The starting design is a 70-residue minibinder that sits against an acetyltransferase from Bacillaceae, using mainly its N-terminal tail and its first and third helices. All structures and outcomes described here are computed predictions, not experimental measurements.

Target sequence: METTRTILRPYTQEDEDFLFHMVKEPEMVRYIGDGKPKDRDGTRRFLQWIMRAYAEDERNGLMIILHKDSGQRIGHAGLVPQVVEGQQEMEVGYWIWKEYWRKGYATEIAESLVRRGRARGISRLIALIHHENLPSISVAEKIGMVYEKEVVVNNKKVCLYALKTRD

Starting design: MSNQFLDMESFLKNPKNREAFDSISKRIKEKGFRLTIFDYYRIFQVLFENKGSEEELYQKALEAIRKAHA

The binder's first helix lies between a target helix bearing Arg45, Phe46 and Trp49 and the loops around Ile32 and Asn154. Its third helix also meets Trp49 and crosses the target strand running from Pro81 to Val83. Each variant is made from, and compared with, the best design so far, called the template. Substitutions always refer to binder residues.

Gln4Asn shortens a side chain that hydrogen-bonds to the target's Gln82 and Val83 backbone and rests against Val153. Recognition of the target is predicted to be poorer. Asn4 bonds to Gln82 and Asn154 but loses Val83 and Val153, perhaps because its reach is shorter in this setting.

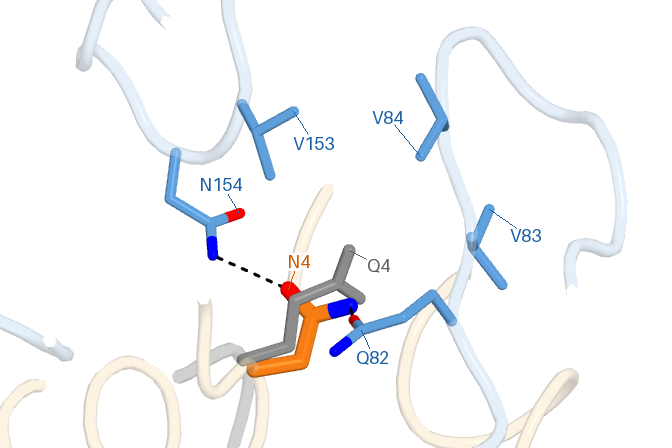
Gln4Asn beside target Gln82, Val83, Val153 and Asn154, with the old side chain gray, the new one orange and target residues blue. Only one of the repeated predictions is pictured each time, with dashes for its possible hydrogen bonds; the description keeps to bonds found in a majority of the models.

Met1Asp/Lys13Leu replaces a methionine lying against the target's Gly93 and Tyr94 and a lysine that only grazes Arg45. Modeling suggests that the binder loses much of its affinity. No reliable placement emerges for the variant. A charge in methionine's place is a plausible cause, but the substitutions are not tested separately.

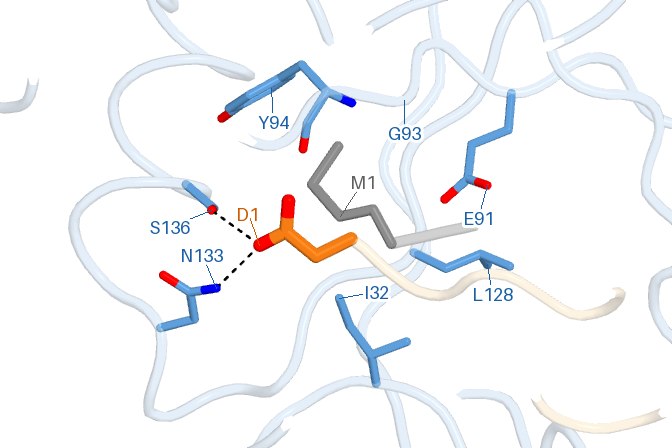
Met1Asp near target Glu91, Gly93, Tyr94 and Leu128.

Glu9Met/Leu35Glu changes a glutamate that forms a salt bridge with the target's Arg45 and a loop leucine at the edge of Glu56. The variant is predicted to bind worse. Met9 touches Lys38, Gly42 and Arg45 but cannot pair charges, while Glu35 stays peripheral. The missing salt bridge may be responsible, though either substitution could contribute.

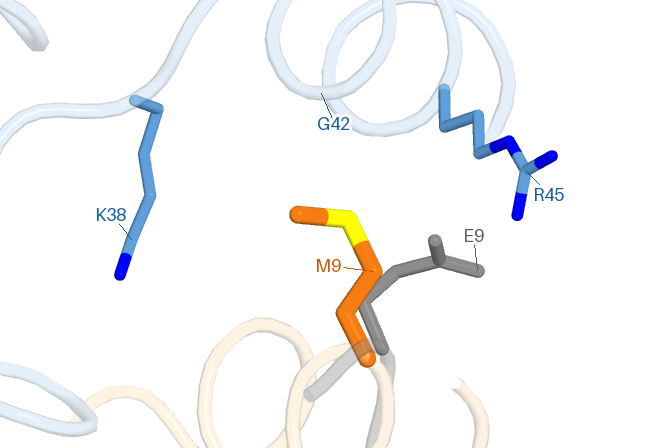
Glu9Met with target Lys38, Gly42 and Arg45.

Met8Trp enlarges a residue resting on the target's Trp49. With this substitution, binding is expected to be badly compromised. Trp8 still meets Trp49 but finds no new partner, and the binder's Ile37 loses contact with Arg52. The rigid indole may fit less well than flexible methionine between the binder and this target helix.

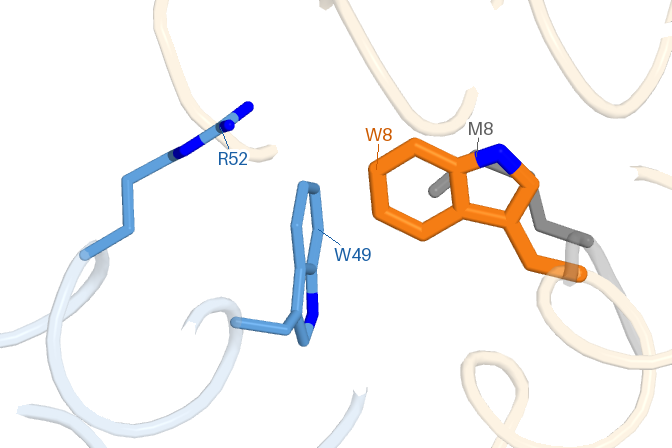
Met8Trp with target Trp49 and Arg52.

Phe5Leu removes an aromatic ring nestled among the target's Arg45, Phe46 and Trp49. The predicted bottom line is much poorer binding. Leu5 keeps Phe46 and Trp49 and reaches Ile50, but gives up Arg45. The binder's Ile37 also loses Arg52 and Ala53, and its Tyr41 no longer bonds to Trp49. A broad, flat ring seems to suit this aromatic patch better than a branched chain.

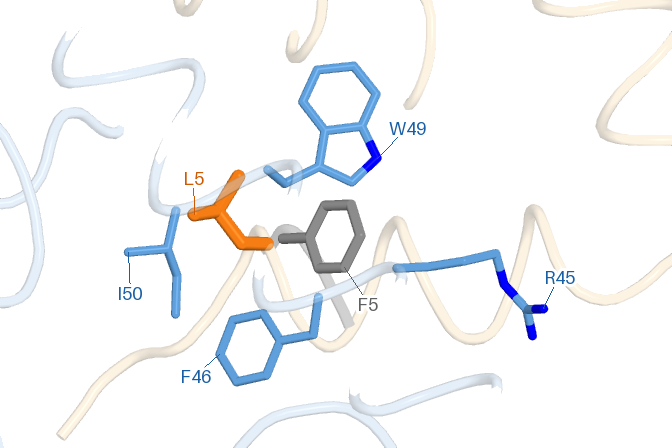
Phe5Leu among target Arg45, Phe46, Trp49 and Ile50.

Glu9Arg reverses the charge of the residue paired with the target's Arg45. When it is introduced into the template, predicted binding declines sharply. Arg9 still lies against Arg45, so repulsion between like charges probably replaces the attraction of the salt bridge.

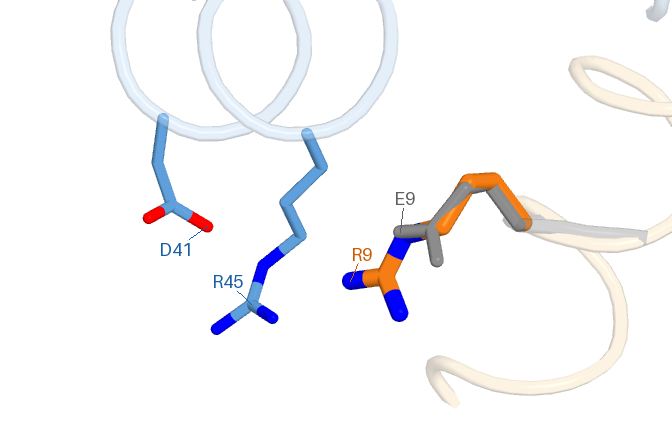
Glu9Arg near target Asp41 and Arg45.

Leu6Lys alters a leucine tucked against the target's Ile32, Lys38 and Phe46. Recognition of the target is expected to be far poorer. The model cannot place this variant with any certainty, leaving no new contacts to interpret. A positive charge in a largely hydrophobic site, next to a target lysine, is the likely problem.

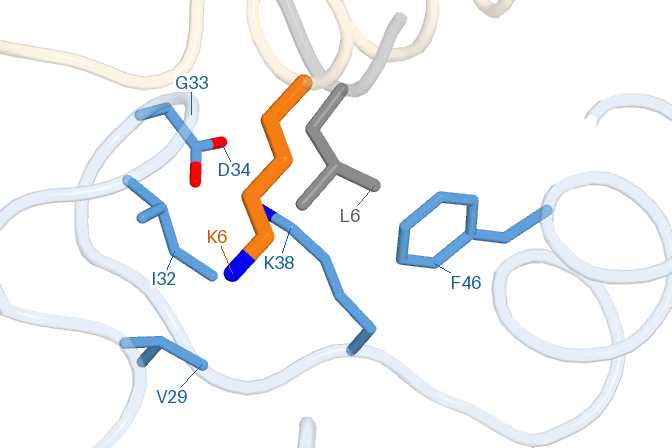
Leu6Lys, overlaid on the template's pose, near target Ile32, Lys38 and Phe46.

Phe5Tyr/Leu6Glu/Thr36His changes both hydrophobic residues that meet the target's Phe46, plus a loop threonine that brushes Glu56. Modeling suggests a large loss of affinity. Tyr5 adds hydrogen bonding to the backbone of the target helix, Glu6 forms a salt bridge with Lys38, and His36 leans on Glu56. Position 6, however, loses Ile32 and Phe46. The polar gains may not repay that hydrophobic loss, although no single substitution can be blamed.

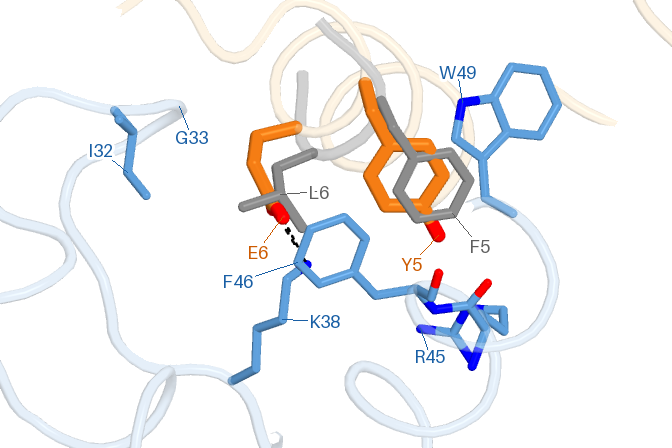
Phe5Tyr and Leu6Glu with target Ile32, Lys38, Arg45, Phe46 and Trp49.

Met1Leu/Thr36Asn exchanges the methionine on the target's Gly93 and Tyr94 and the threonine near Glu56. The variant is predicted to bind about equally well, and the template stays unchanged. Leu1 preserves methionine's contacts and adds Ile129, while Asn36 remains marginal. Another hydrophobic side chain appears acceptable at position 1.

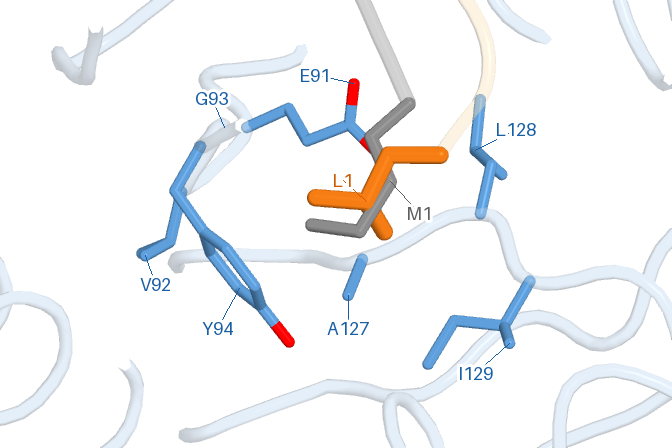
Met1Leu with target Gly93, Tyr94 and Ile129.

Glu9Asp shortens the acid paired with the target's Arg45. With this substitution, binding is expected to improve, and the variant becomes the template. Asp9 keeps the salt bridge, and the backbone of the binder's Ser2 gains a hydrogen bond to Gln82. The shorter acid may make the same pairing with less flexibility to lose, though the contacts do not settle this.

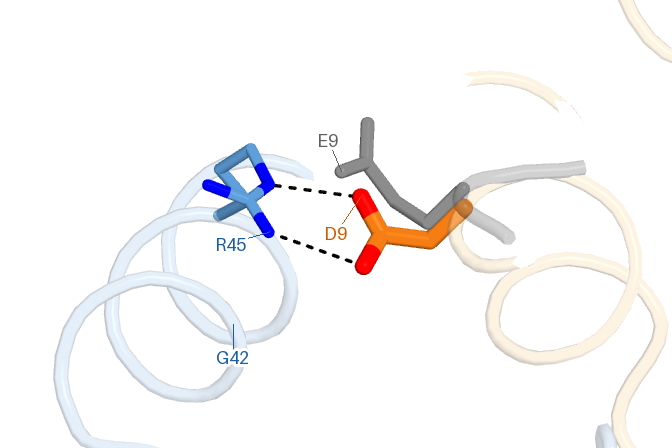
Glu9Asp with target Gly42 and Arg45.

Ser2Asp modifies a tail residue that touches the target's Leu128 and hydrogen-bonds through its backbone to both Leu128 and Gln82. The bottom line from the model is essentially unaffected binding, so Ser2 stays. Asp2 makes the same contacts, probably because the backbone does most of the work here.

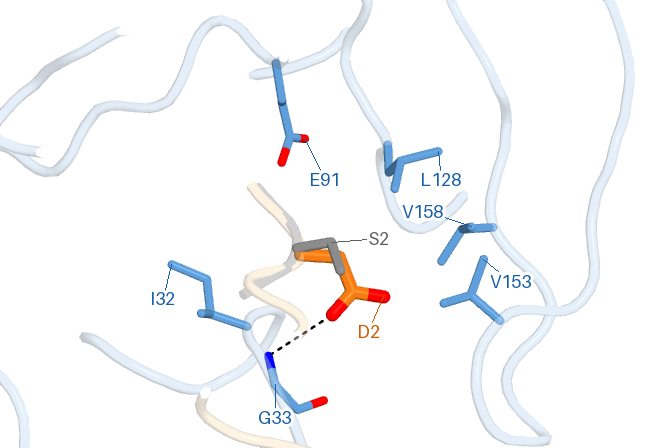
Ser2Asp near target Glu91, Leu128 and Val153.

Phe38Tyr adds a hydroxyl to a ring lying across the target's Pro81, Gln82, Val83 and Gln88. Predicted binding holds steady, and the template is kept. Tyr38 retains those contacts and bonds to the Glu89 backbone, while the binder's Ser2 loses its bond to Gln82. The gain and loss may roughly cancel.

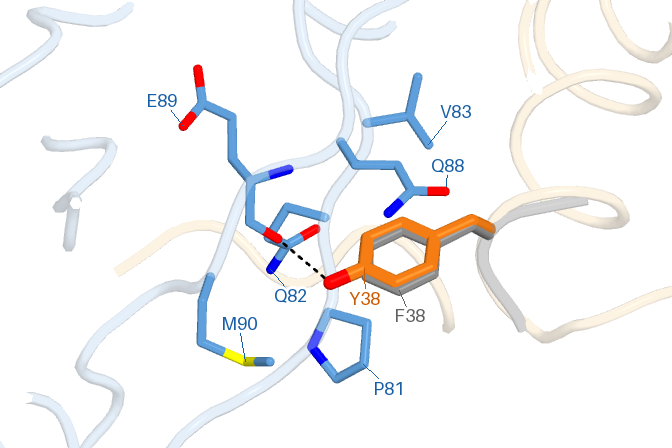
Phe38Tyr with target Pro81, Gln82, Val83, Gln88 and Glu89.

Asp7Phe/Ile37Leu replaces an aspartate that hydrogen-bonds to the target's Gly33 backbone and Asn154 and pairs with Lys156, along with an isoleucine set among Trp49, Arg52, Ala53, Glu56 and Pro81. Recognition of the target is predicted to be poorer. Phe7 touches the same loops but forms none of those polar bonds, and Leu37 loses Pro81. Stripping the polar network is a plausible cause, but the effects cannot be separated.

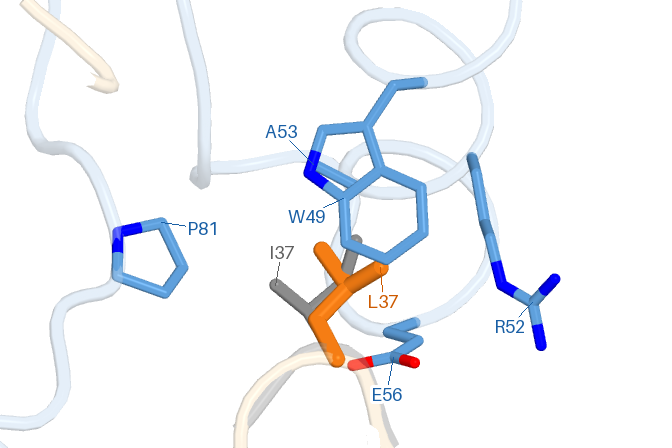
Ile37Leu among target Trp49, Arg52, Ala53, Glu56 and Pro81.

Gln4Asn/Phe38Tyr/Arg42Phe combines two earlier substitutions along the target's Gln82 and Val83 with replacement of an arginine that rests on Val83. Modeling suggests that the binder gains affinity, and all three are carried into the template. Phe42 spreads over Val83, Gly86 and Gln88, and Tyr38 bonds to the Glu89 backbone. Asn4 now bonds to the Val83 backbone as well as Gln82 and Asn154, and the binder's Gln45 also reaches Asn154. Since neither earlier substitution helps alone, the gain may come from Phe42 covering the strand or from the combination.

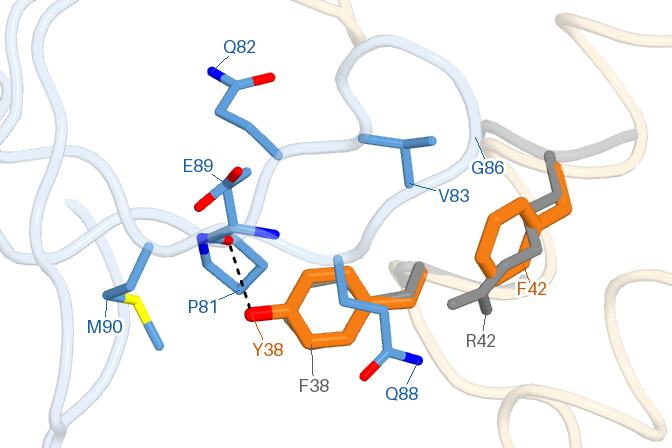
Phe38Tyr and Arg42Phe with target Pro81, Val83, Gly86, Gln88 and Glu89.

Asp7Thr/Met8Trp/Tyr40Gln changes the partner of the target's Lys156, the methionine on Trp49, and a tyrosine against Trp49 and Arg52. The variant is predicted to bind far worse. The binder shifts position, Thr7 lacks the salt bridge and the bond to Asn154, and Gln40 only skims Arg52. Met8Trp is very unfavorable alone in the starting design and may explain much of this, but the others could add to it.

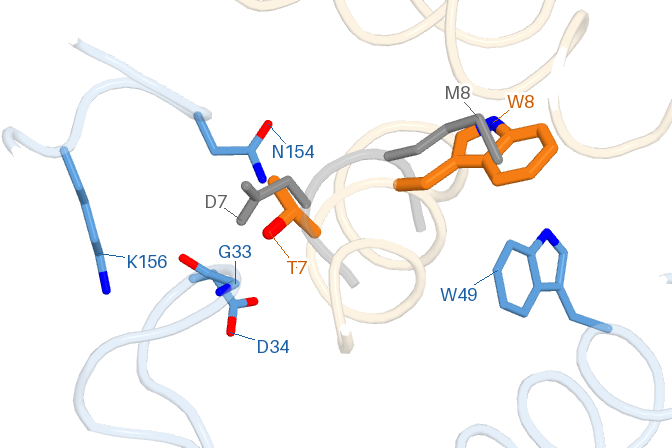
Asp7Thr and Met8Trp with target Gly33, Trp49, Asn154 and Lys156.

Asn3Leu/Tyr41Gln replaces a tail asparagine touching the target's Phe46 and a tyrosine that bonds to Trp49 and contacts Val83. With these substitutions, binding is expected to improve, and both are retained. Leu3 meets Ile32 as well as Phe46, extending the hydrophobic cluster. Gln41 gives up the bond to Trp49 but still touches it, and hydrogen-bonds to the backbone of Pro81 and Val83. An amide suits exposed strand backbone, so either substitution, or both, could account for the gain.

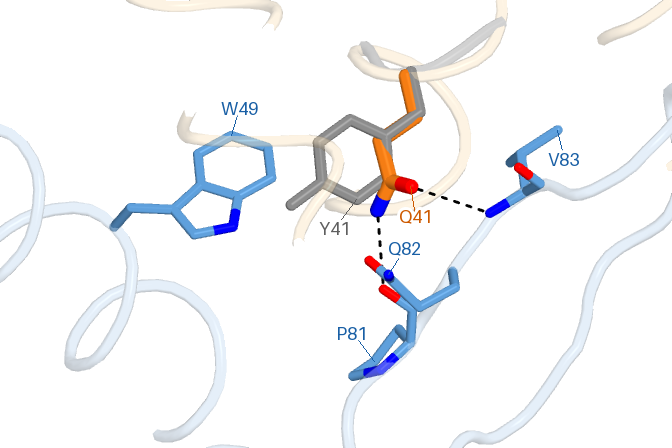
Tyr41Gln with target Trp49, Pro81, Gln82 and Val83.

The best design overall carries Asn3Leu/Gln4Asn/Glu9Asp/Phe38Tyr/Tyr41Gln/Arg42Phe. It is predicted to bind far better than the starting design, with a confidently modeled interface.

Final design: MSLNFLDMDSFLKNPKNREAFDSISKRIKEKGFRLTIYDYQFIFQVLFENKGSEEELYQKALEAIRKAHA

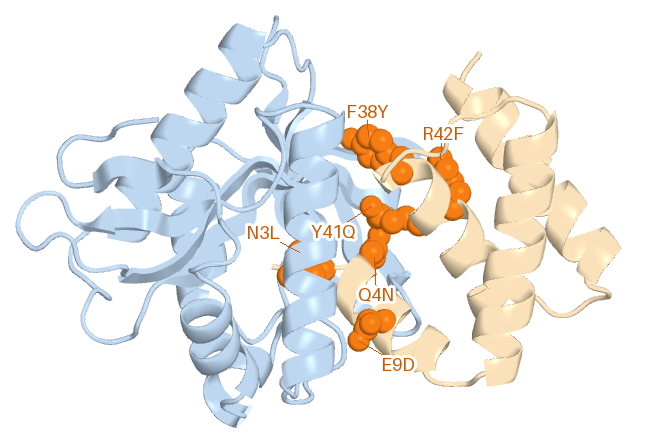
The final complex, with the target pale blue, the binder pale orange and side chains that differ from the start as orange spheres.

The predictions favor a hydrophobic center over the target's Ile32, Phe46 and Trp49, built on binder Phe5, Leu6 and Met8, with Leu3 and Ile37 alongside. Around it they favor acids facing the target's basic residues: aspartate at position 9 for Arg45 and, less directly tested, at position 7 for Lys156. Along the Pro81 to Glu89 stretch, the favored arrangement has aromatic rings at binder positions 38 and 42 and backbone-bonding amides at 4, 41 and 45, although the substitutions there help only as parts of combinations. Position 1 accepts methionine or leucine, while positions 2 and 36 look tolerant.

The predictions argue against a positive charge at binder position 6 or 9, leucine in place of the ring at 5, and tryptophan at 8. More tentatively, they disfavor acids at 1 or 6 and removal of the acid at 7.